Biochemist: The target is an acetyltransferase from Flavobacteriaceae, possibly a single domain of it: MNTNPTPIIKKISARETHAVRHPVLRAGKPLNSCVFEGDDYENTFHLGLYVNQKLAAVASFLKNNHPLIPEKHQYQLRGMAVLHEFQKKGLGKEILNHAETILKQKNTDVIWCNTREGAVNFYRNCNFNIIGEPFVIKDIGLHFIMSKYLKV

The starting nanobody, numbered sequentially rather than by an antibody scheme, is: QVQLVESGGGLVQAGGSLRLSCAASGFTFPIALMAWYRQAPGKEREWVAAIYVRTGITRYADSVKGRFTISRDNAKNTVYLQMNSLKPEDTAVYYCNVNPALSGGKYPEYWGQGTQVTVSA

Predicted starting complex, target first:
């Protein structure tokens, strides 16, 4: 039984994600670095998870196919972030579980992400698997493509 | 020069089996994904099965799960498609497809010439 307040998850605008994207993903950088390509595409949606009316976590989903994923209907997860004071409370998994319900209704075959080495275990705990070869992004480090199949 | 050569197609009665092979040669770069696609007359090419080279993970289209098995022989650089319990709707040209391991996204995918599979009622 979970004794914490039940978080509220809802669709939000790309602009609204910046309150979490900036401190978590773009700390110390200009606020405009929180604008991601594809944020305003027709099929893109953004989720926000609120705890006691405070936006605690965000994730963004773009209809975009990766060359190493053969299934036809794919969404890319980008900008997954949880504010530091809310981390390690399962909120990232909660927002992903909510997104999967939405994506299954859209007849999505696969969700995938490009992630840093330090987040690999989080995605494994969400039943994502590494695909392809790891690669290095200069000055950032080792990265992985990970995917989760939504149809069994 | 990169070549993908499919073999093993043919005519078979419903309920029968075939084993397709795709021999890959001439690759000077790592391969990430090997896959089978098929195209029936008047239809779009559709994905059938895939195998990830590094991990050995396999994936299948819903229409073939439980009937088809993809496998790979690293020593011969060959991928196979074992097709069991064949149905007339499996009739198609089957194509081998290879995607390289990308470090910058510049290598193209490669296709074989295809091999015909015909399943009679």
């Amino acid at each position: 039984m979970n004794t914490n307040p039940t978080p509220i998850i809802k669709k939000i605008s790309a602009r609204e994600t910046h309150a979490v994207r900036h401190p978590v993903l773009r700390a110390g950088k200009p606020l405009n670095s929180c604008v991601f390509e594809g944020d305003d595409y027709e099929n893109t949606f953004h989720l926000g998870l609120y705890v006691n009316q405070k936006l605690a976590a965000v994730a963004s989903f773009l209809k975009n196919n990766h060359p190493l994923i053969p299934e036809k209907h794919q969404y890319q997860l980008r900008g997954m972030a949880v504010l530091h004071e809310f981390q390690k409370k399962g909120l990232g998994k909660e927002i992903l579980n909510h997104a999967e319900t939405i994506l299954k209704q859209k007849n999505t075959d696969v969700i995938w992400c490009n992630t840093r080495e330090g987040a690999v275990n989080f995605y494994r705990n969400c039943n994502f698997n590494i695909i392809g070869e790891p690669f290095v992004i200069k000055d950032i480090g080792l990265h992985f493509i990970m995917s989760k199949y939504l149809k069994v | 020069q990169v070549q993908l050569v499919e073999s093993g197609g043919g005519l078979v009665q419903a309920g029968g089996s075939l084993r397709l092979s795709c021999a890959a040669s001439g690759f000077t770069f790592p391969i990430a994904l090997m896959a089978w696609y098929r195209q029936a007359p008047g239809k779009e090419r559709e994905w059938v099965a895939a195998i990830y080279v590094r991990t050995g993970i396999t994936r299948y289209a819903d229409s073939v799960k439980g009937r088809f098995t993809i496998s790979r022989d690293n020593a011969k650089n060959t991928v196979y498609l074992q097709m069991n319990s064949l149905k007339p709707e499996d009739t198609a040209v089957y194509y081998c497809n290879v995607n390289p391991a990308l470090s910058g996204g510049k290598y193209p995918e490669y296709w074989g010439q295809g091999t015909q599979v015909t399943v009679s009622a």

Structural biologist: All the structures and effects here are computed predictions, and none has been confirmed by experiment.

Biochemist: Nanobody R54, in CDR2, hydrogen-bonds to the backbone of target G132. Is R54Q predicted to bind worse than the parent, our starting design?

Structural biologist: Yes, worse. The mutant has no reliable pose. Glutamine is shorter and uncharged, so arginine's reach or charge may matter here.

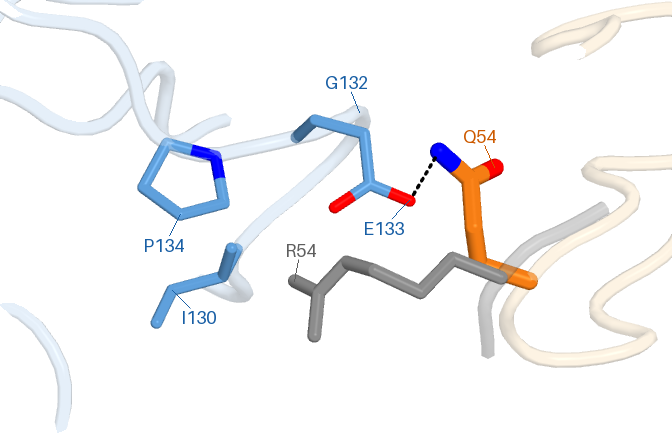
R54Q near target G132 and E133, with the old side chain gray, the new one orange and target residues blue. Each close-up shows one of several predicted models, with close polar atoms joined by dashes; a bond that most other predictions lack is treated as absent in the text.

Biochemist: L33 in CDR1 rests on target L68, and N99 in CDR3 grazes target P67 and L68. Any predicted binding penalty from L33A/N99G?

Structural biologist: Yes, a penalty, and the placement is uncertain. Both substitutions remove bulk around L68, which could leave it poorly covered.

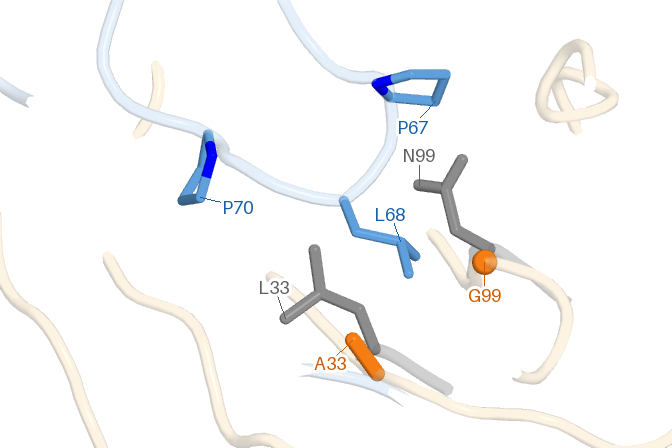
L33A/N99G overlaid on the parent's pose, near target P67 and L68.

Biochemist: In CDR2, I57 has no stable contact, while R59 forms a salt bridge with target E71 and leans on target Y149. Should I expect I57T/R59M to leave binding intact, or change it?

Structural biologist: Change it, for the worse, with no dependable pose. Methionine cannot make that salt bridge, a plausible cause, though I57T may contribute.

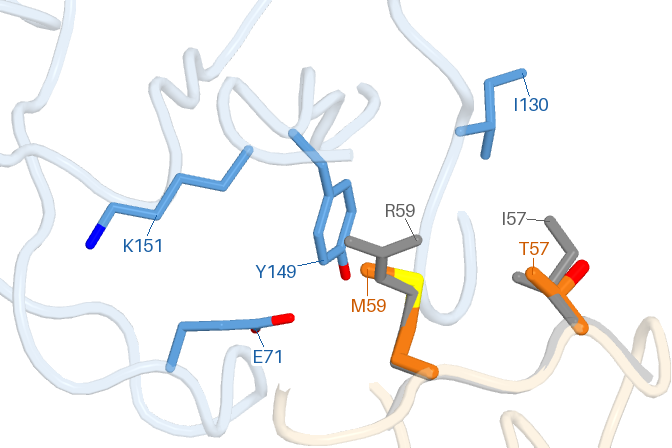
I57T/R59M overlaid on the parent's pose, near target E71 and Y149.

Biochemist: A32 in CDR1 touches target L68. Y52 in CDR2 packs against target I131 and hydrogen-bonds to target Y149 and the L68 backbone. Is A32S/Y52R a weaker binder in the prediction?

Structural biologist: Yes, weaker, and its position is unresolved. Both substitutions bring more polar groups against hydrophobic side chains, so either could be responsible.

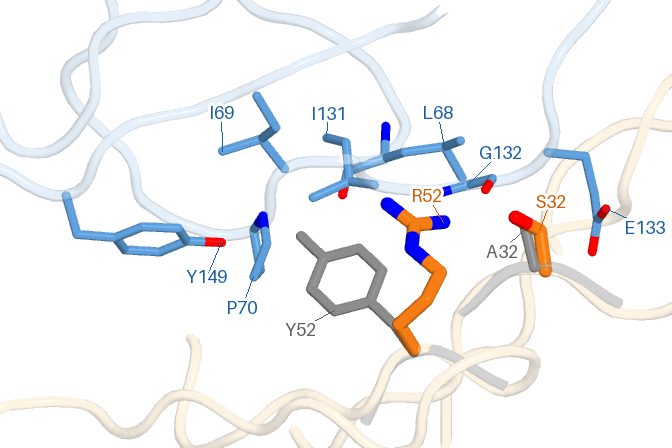
A32S/Y52R overlaid on the parent's pose, near target L68, I131 and Y149.

Biochemist: L33I/Y52M alters the leucine on target L68 and the tyrosine between target L68, I131 and Y149. Any predicted cost to binding?

Structural biologist: Yes, a cost, with no trustworthy pose. Methionine lacks tyrosine's ring and hydroxyl, and isoleucine branches differently from leucine, so hydrophobicity alone seems insufficient.

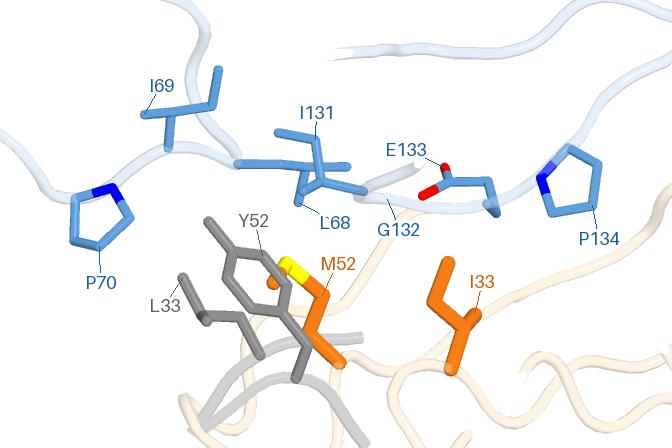
L33I/Y52M near target L68 and I131.

Biochemist: Should I expect Y52K alone, at that same hydrogen-bonding position, to preserve binding or alter it?

Structural biologist: Alter it, for the worse. No convincing pose emerges. Lysine can donate hydrogen bonds, but a flexible, charged chain is probably a poor replacement for a ring against target I131.

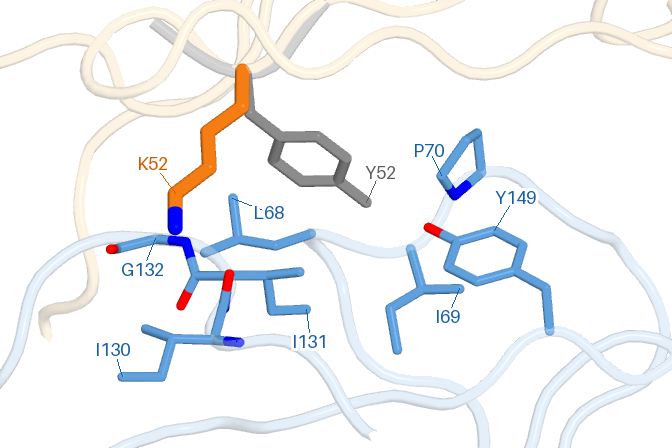
Y52K overlaid on the parent's pose, near target L68, I131 and Y149.

Biochemist: L33T/R59L replaces the leucine touching target L68 and the arginine paired with target E71. Is predicted binding worse than the parent's?

Structural biologist: Yes, worse, and the docking is uncertain. Threonine offers less hydrophobic surface and leucine has no charge to pair with E71; I can't separate the effects.

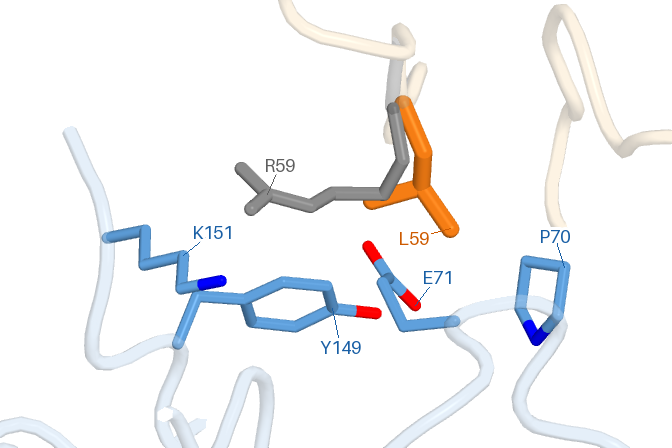
R59L overlaid on the parent's pose, near target E71 and Y149.

Biochemist: Y52F keeps the ring that meets target I131 and drops the hydroxyl. Any predicted binding penalty?

Structural biologist: Yes, a penalty, again without a reliable pose. Since only the hydroxyl differs, its hydrogen bonding near target L68 and Y149 probably helps hold CDR2 in place.

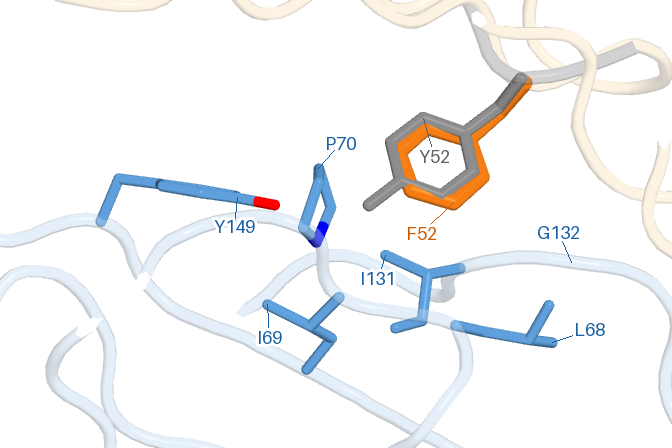
Y52F near target L68, I131 and Y149.

Biochemist: A101 in CDR3 sits against target E133. Should I expect A101G to leave binding intact, or change it?

Structural biologist: Change it, greatly for the better, and this mutant becomes the parent. G101 only brushes target L68, but nanobody I57 now meets target N129, and nanobody Y107 meets target H66 and P67. Losing the methyl group, or gaining backbone freedom, may let CDR3 settle so that other residues reach the surface.

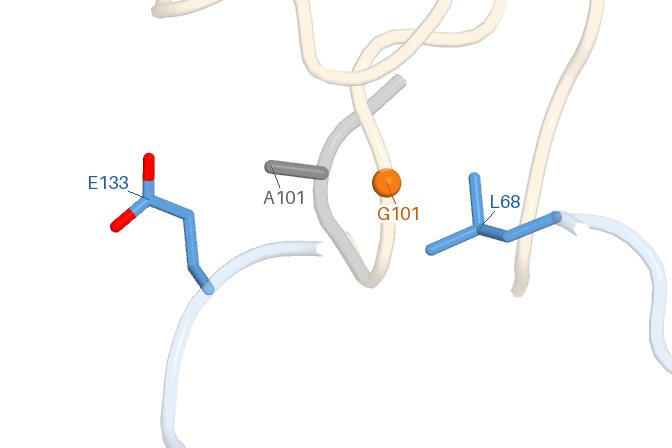
A101G near target L68 and E133.

Biochemist: In this parent, N99 packs against target L68. Is N99D predicted to bind worse?

Structural biologist: Yes, far worse, with no credible pose. Aspartate is about the same size as asparagine, so the likely trouble is a negative charge beside a hydrophobic side chain.

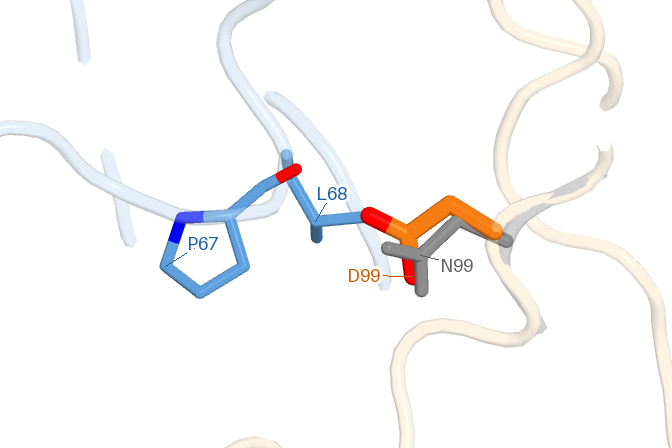
N99D overlaid on the parent's pose, near target P67 and L68.

Biochemist: Y52 still contacts target L68, I131 and Y149. Any predicted penalty from Y52F with G101 present?

Structural biologist: Yes, a large one, and the placement becomes uncertain. The CDR3 improvement apparently cannot make up for the missing hydroxyl.

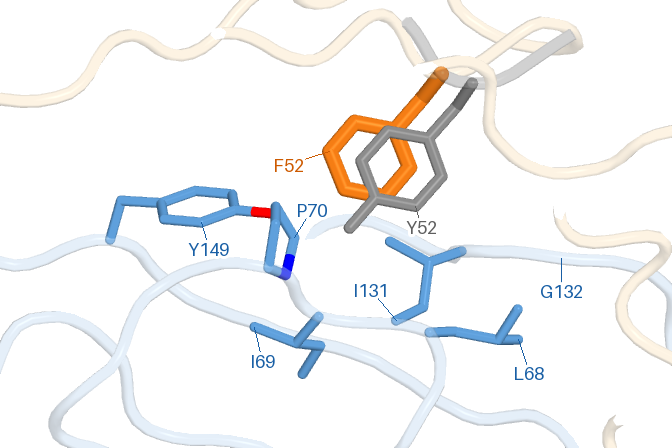
Y52F in the A101G background, near target L68, I131 and Y149.

Biochemist: R59 still pairs with target E71, and N99 lies on target L68. Should I expect R59I/N99R to preserve binding or shift it?

Structural biologist: Shift it, much for the worse, with no dependable pose. It removes the salt bridge partner and puts a bulky charge beside L68, and either might be enough.

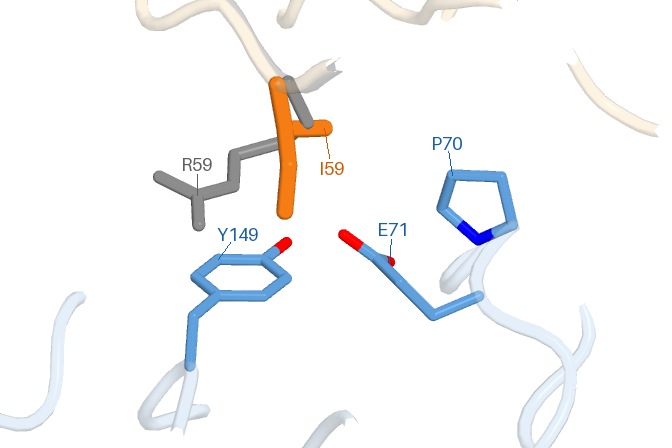
R59I overlaid on the parent's pose, near target E71 and Y149.

Biochemist: In CDR3, L102 packs against target F135, and Y107 covers target H66, P67 and L68. Is L102V/Y107W a poorer binder in the prediction?

Structural biologist: Yes, much poorer. W107 touches the same residues, but V102 has no lasting contact, and nanobody A32 comes away from L68. Valine may be too short to reach F135, though the larger tryptophan could also disturb the fit.

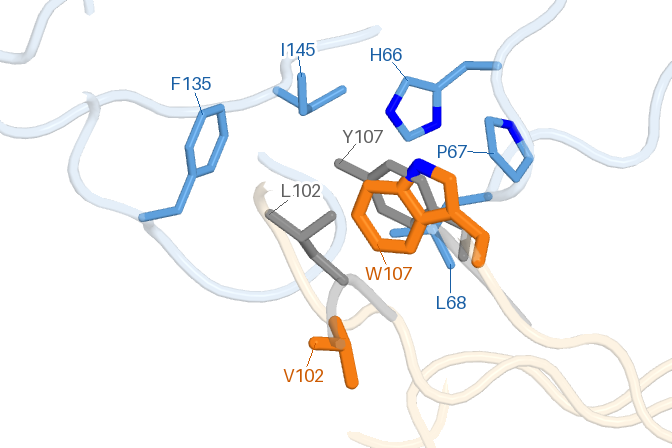
L102V/Y107W near target H66, P67, L68 and F135.

Biochemist: R54 now forms a salt bridge with target E133, and I57 rests on target N129. Any predicted binding penalty from R54H/I57T?

Structural biologist: Yes, a penalty. H54 makes a hydrogen bond to E133 in place of the salt bridge, and T57 loses hold of N129. Both shorter side chains probably grip less well, though their shares are unknown.

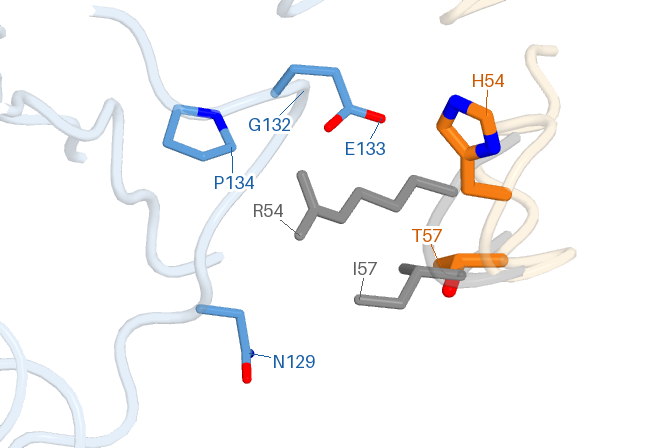
R54H/I57T near target N129 and E133.

Biochemist: L33 still lies against target L68. Should I expect L33R to leave binding intact, or change it?

Structural biologist: Change it, for the better, so this is the new parent. R33 keeps the packing on L68 and adds hydrogen bonds to the backbone of target P67 and L68, while nanobody P30 gains contact with target E133. Arginine's long stem seems to do leucine's job while its tip reaches the backbone, which alanine, isoleucine and threonine could hardly do.

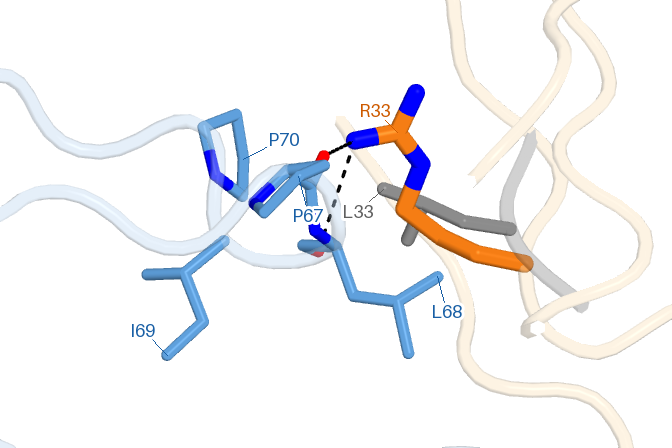
L33R near target P67 and L68.

Biochemist: R54K/N99F changes the arginine paired with target E133 and the asparagine on target L68. Is predicted binding worse than the parent's?

Structural biologist: Yes, far worse. K54 loses the salt bridge and only skims target G132 and P134. F99 packs against target P67 and L68, but nanobody L102 leaves target F135. Positive charge alone may not suffice at 54, or the bulky ring may displace CDR3.

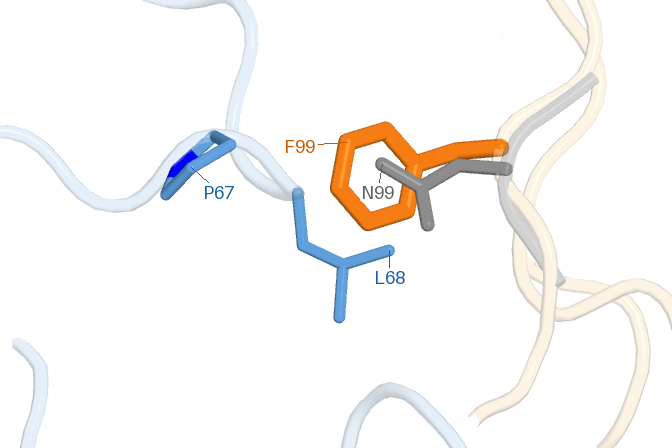
N99F near target P67 and L68.

Biochemist: F29 in CDR1 has no stable contact, and N99 still touches target L68. Any predicted binding penalty from F29H/N99I?

Structural biologist: None; it's a bonus, and both substitutions are kept. H29 stays out of steady contact, while I99 packs against L68. A moderately sized hydrophobic side chain plausibly suits that leucine, but F29H could act indirectly. Nanobody A32 loses its L68 contact and Y107 loses a hydrogen bond to target H66, so the contacts don't fully explain the gain.

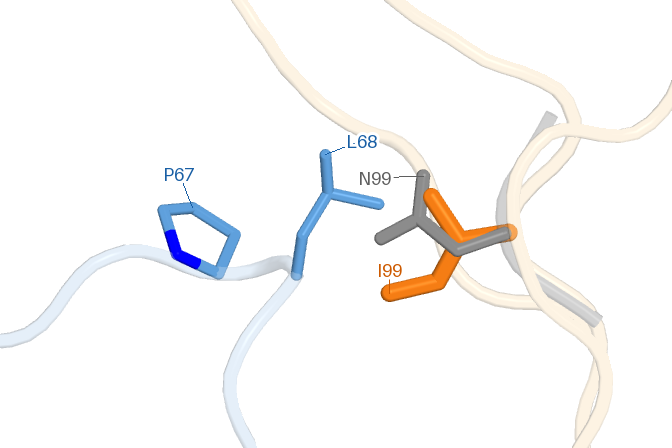
N99I near target P67 and L68.

Biochemist: Which design comes out best overall?

Structural biologist: That one, F29H/L33R/N99I/A101G. It has a confidently modelled interface and is predicted to bind far better than the start. Its sequence is: QVQLVESGGGLVQAGGSLRLSCAASGFTHPIARMAWYRQAPGKEREWVAAIYVRTGITRYADSVKGRFTISRDNAKNTVYLQMNSLKPEDTAVYYCNVIPGLSGGKYPEYWGQGTQVTVSA

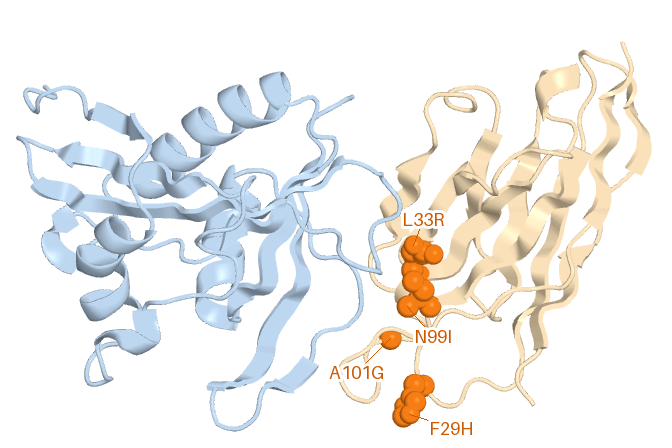
The whole final complex, with the target pale blue, the nanobody pale orange and side chains that differ from the start as orange spheres.

Biochemist: So what does this target want from a binder?

Structural biologist: The predictions favor enclosing the target loop around L68 while bonding to its backbone. Nanobody R33 and Y52 do both, I99 adds hydrophobic packing, Y107 covers target H66 to L68, and framework W47 lies on target P70 and E71. Y52 also packs against target I131, and it appears to need both ring and hydroxyl, although its hydrogen bond to target Y149 is absent from the final model.

They also favor arginines at nanobody positions 54 and 59, paired with target E133 and E71, and glycine at 101, which seems to help CDR3 settle. Nanobody L102 on target F135, I57 on target N129 and P30 on target E133 complete the interface.

The clearest things to avoid are replacing Y52, putting aspartate at 99 and putting glutamine at 54. Mutants that remove the charge at 59, shorten 57 or 102, or put glycine, arginine or phenylalanine at 99 also fare worse in the predictions, but each carries a second substitution, so those warnings are less certain.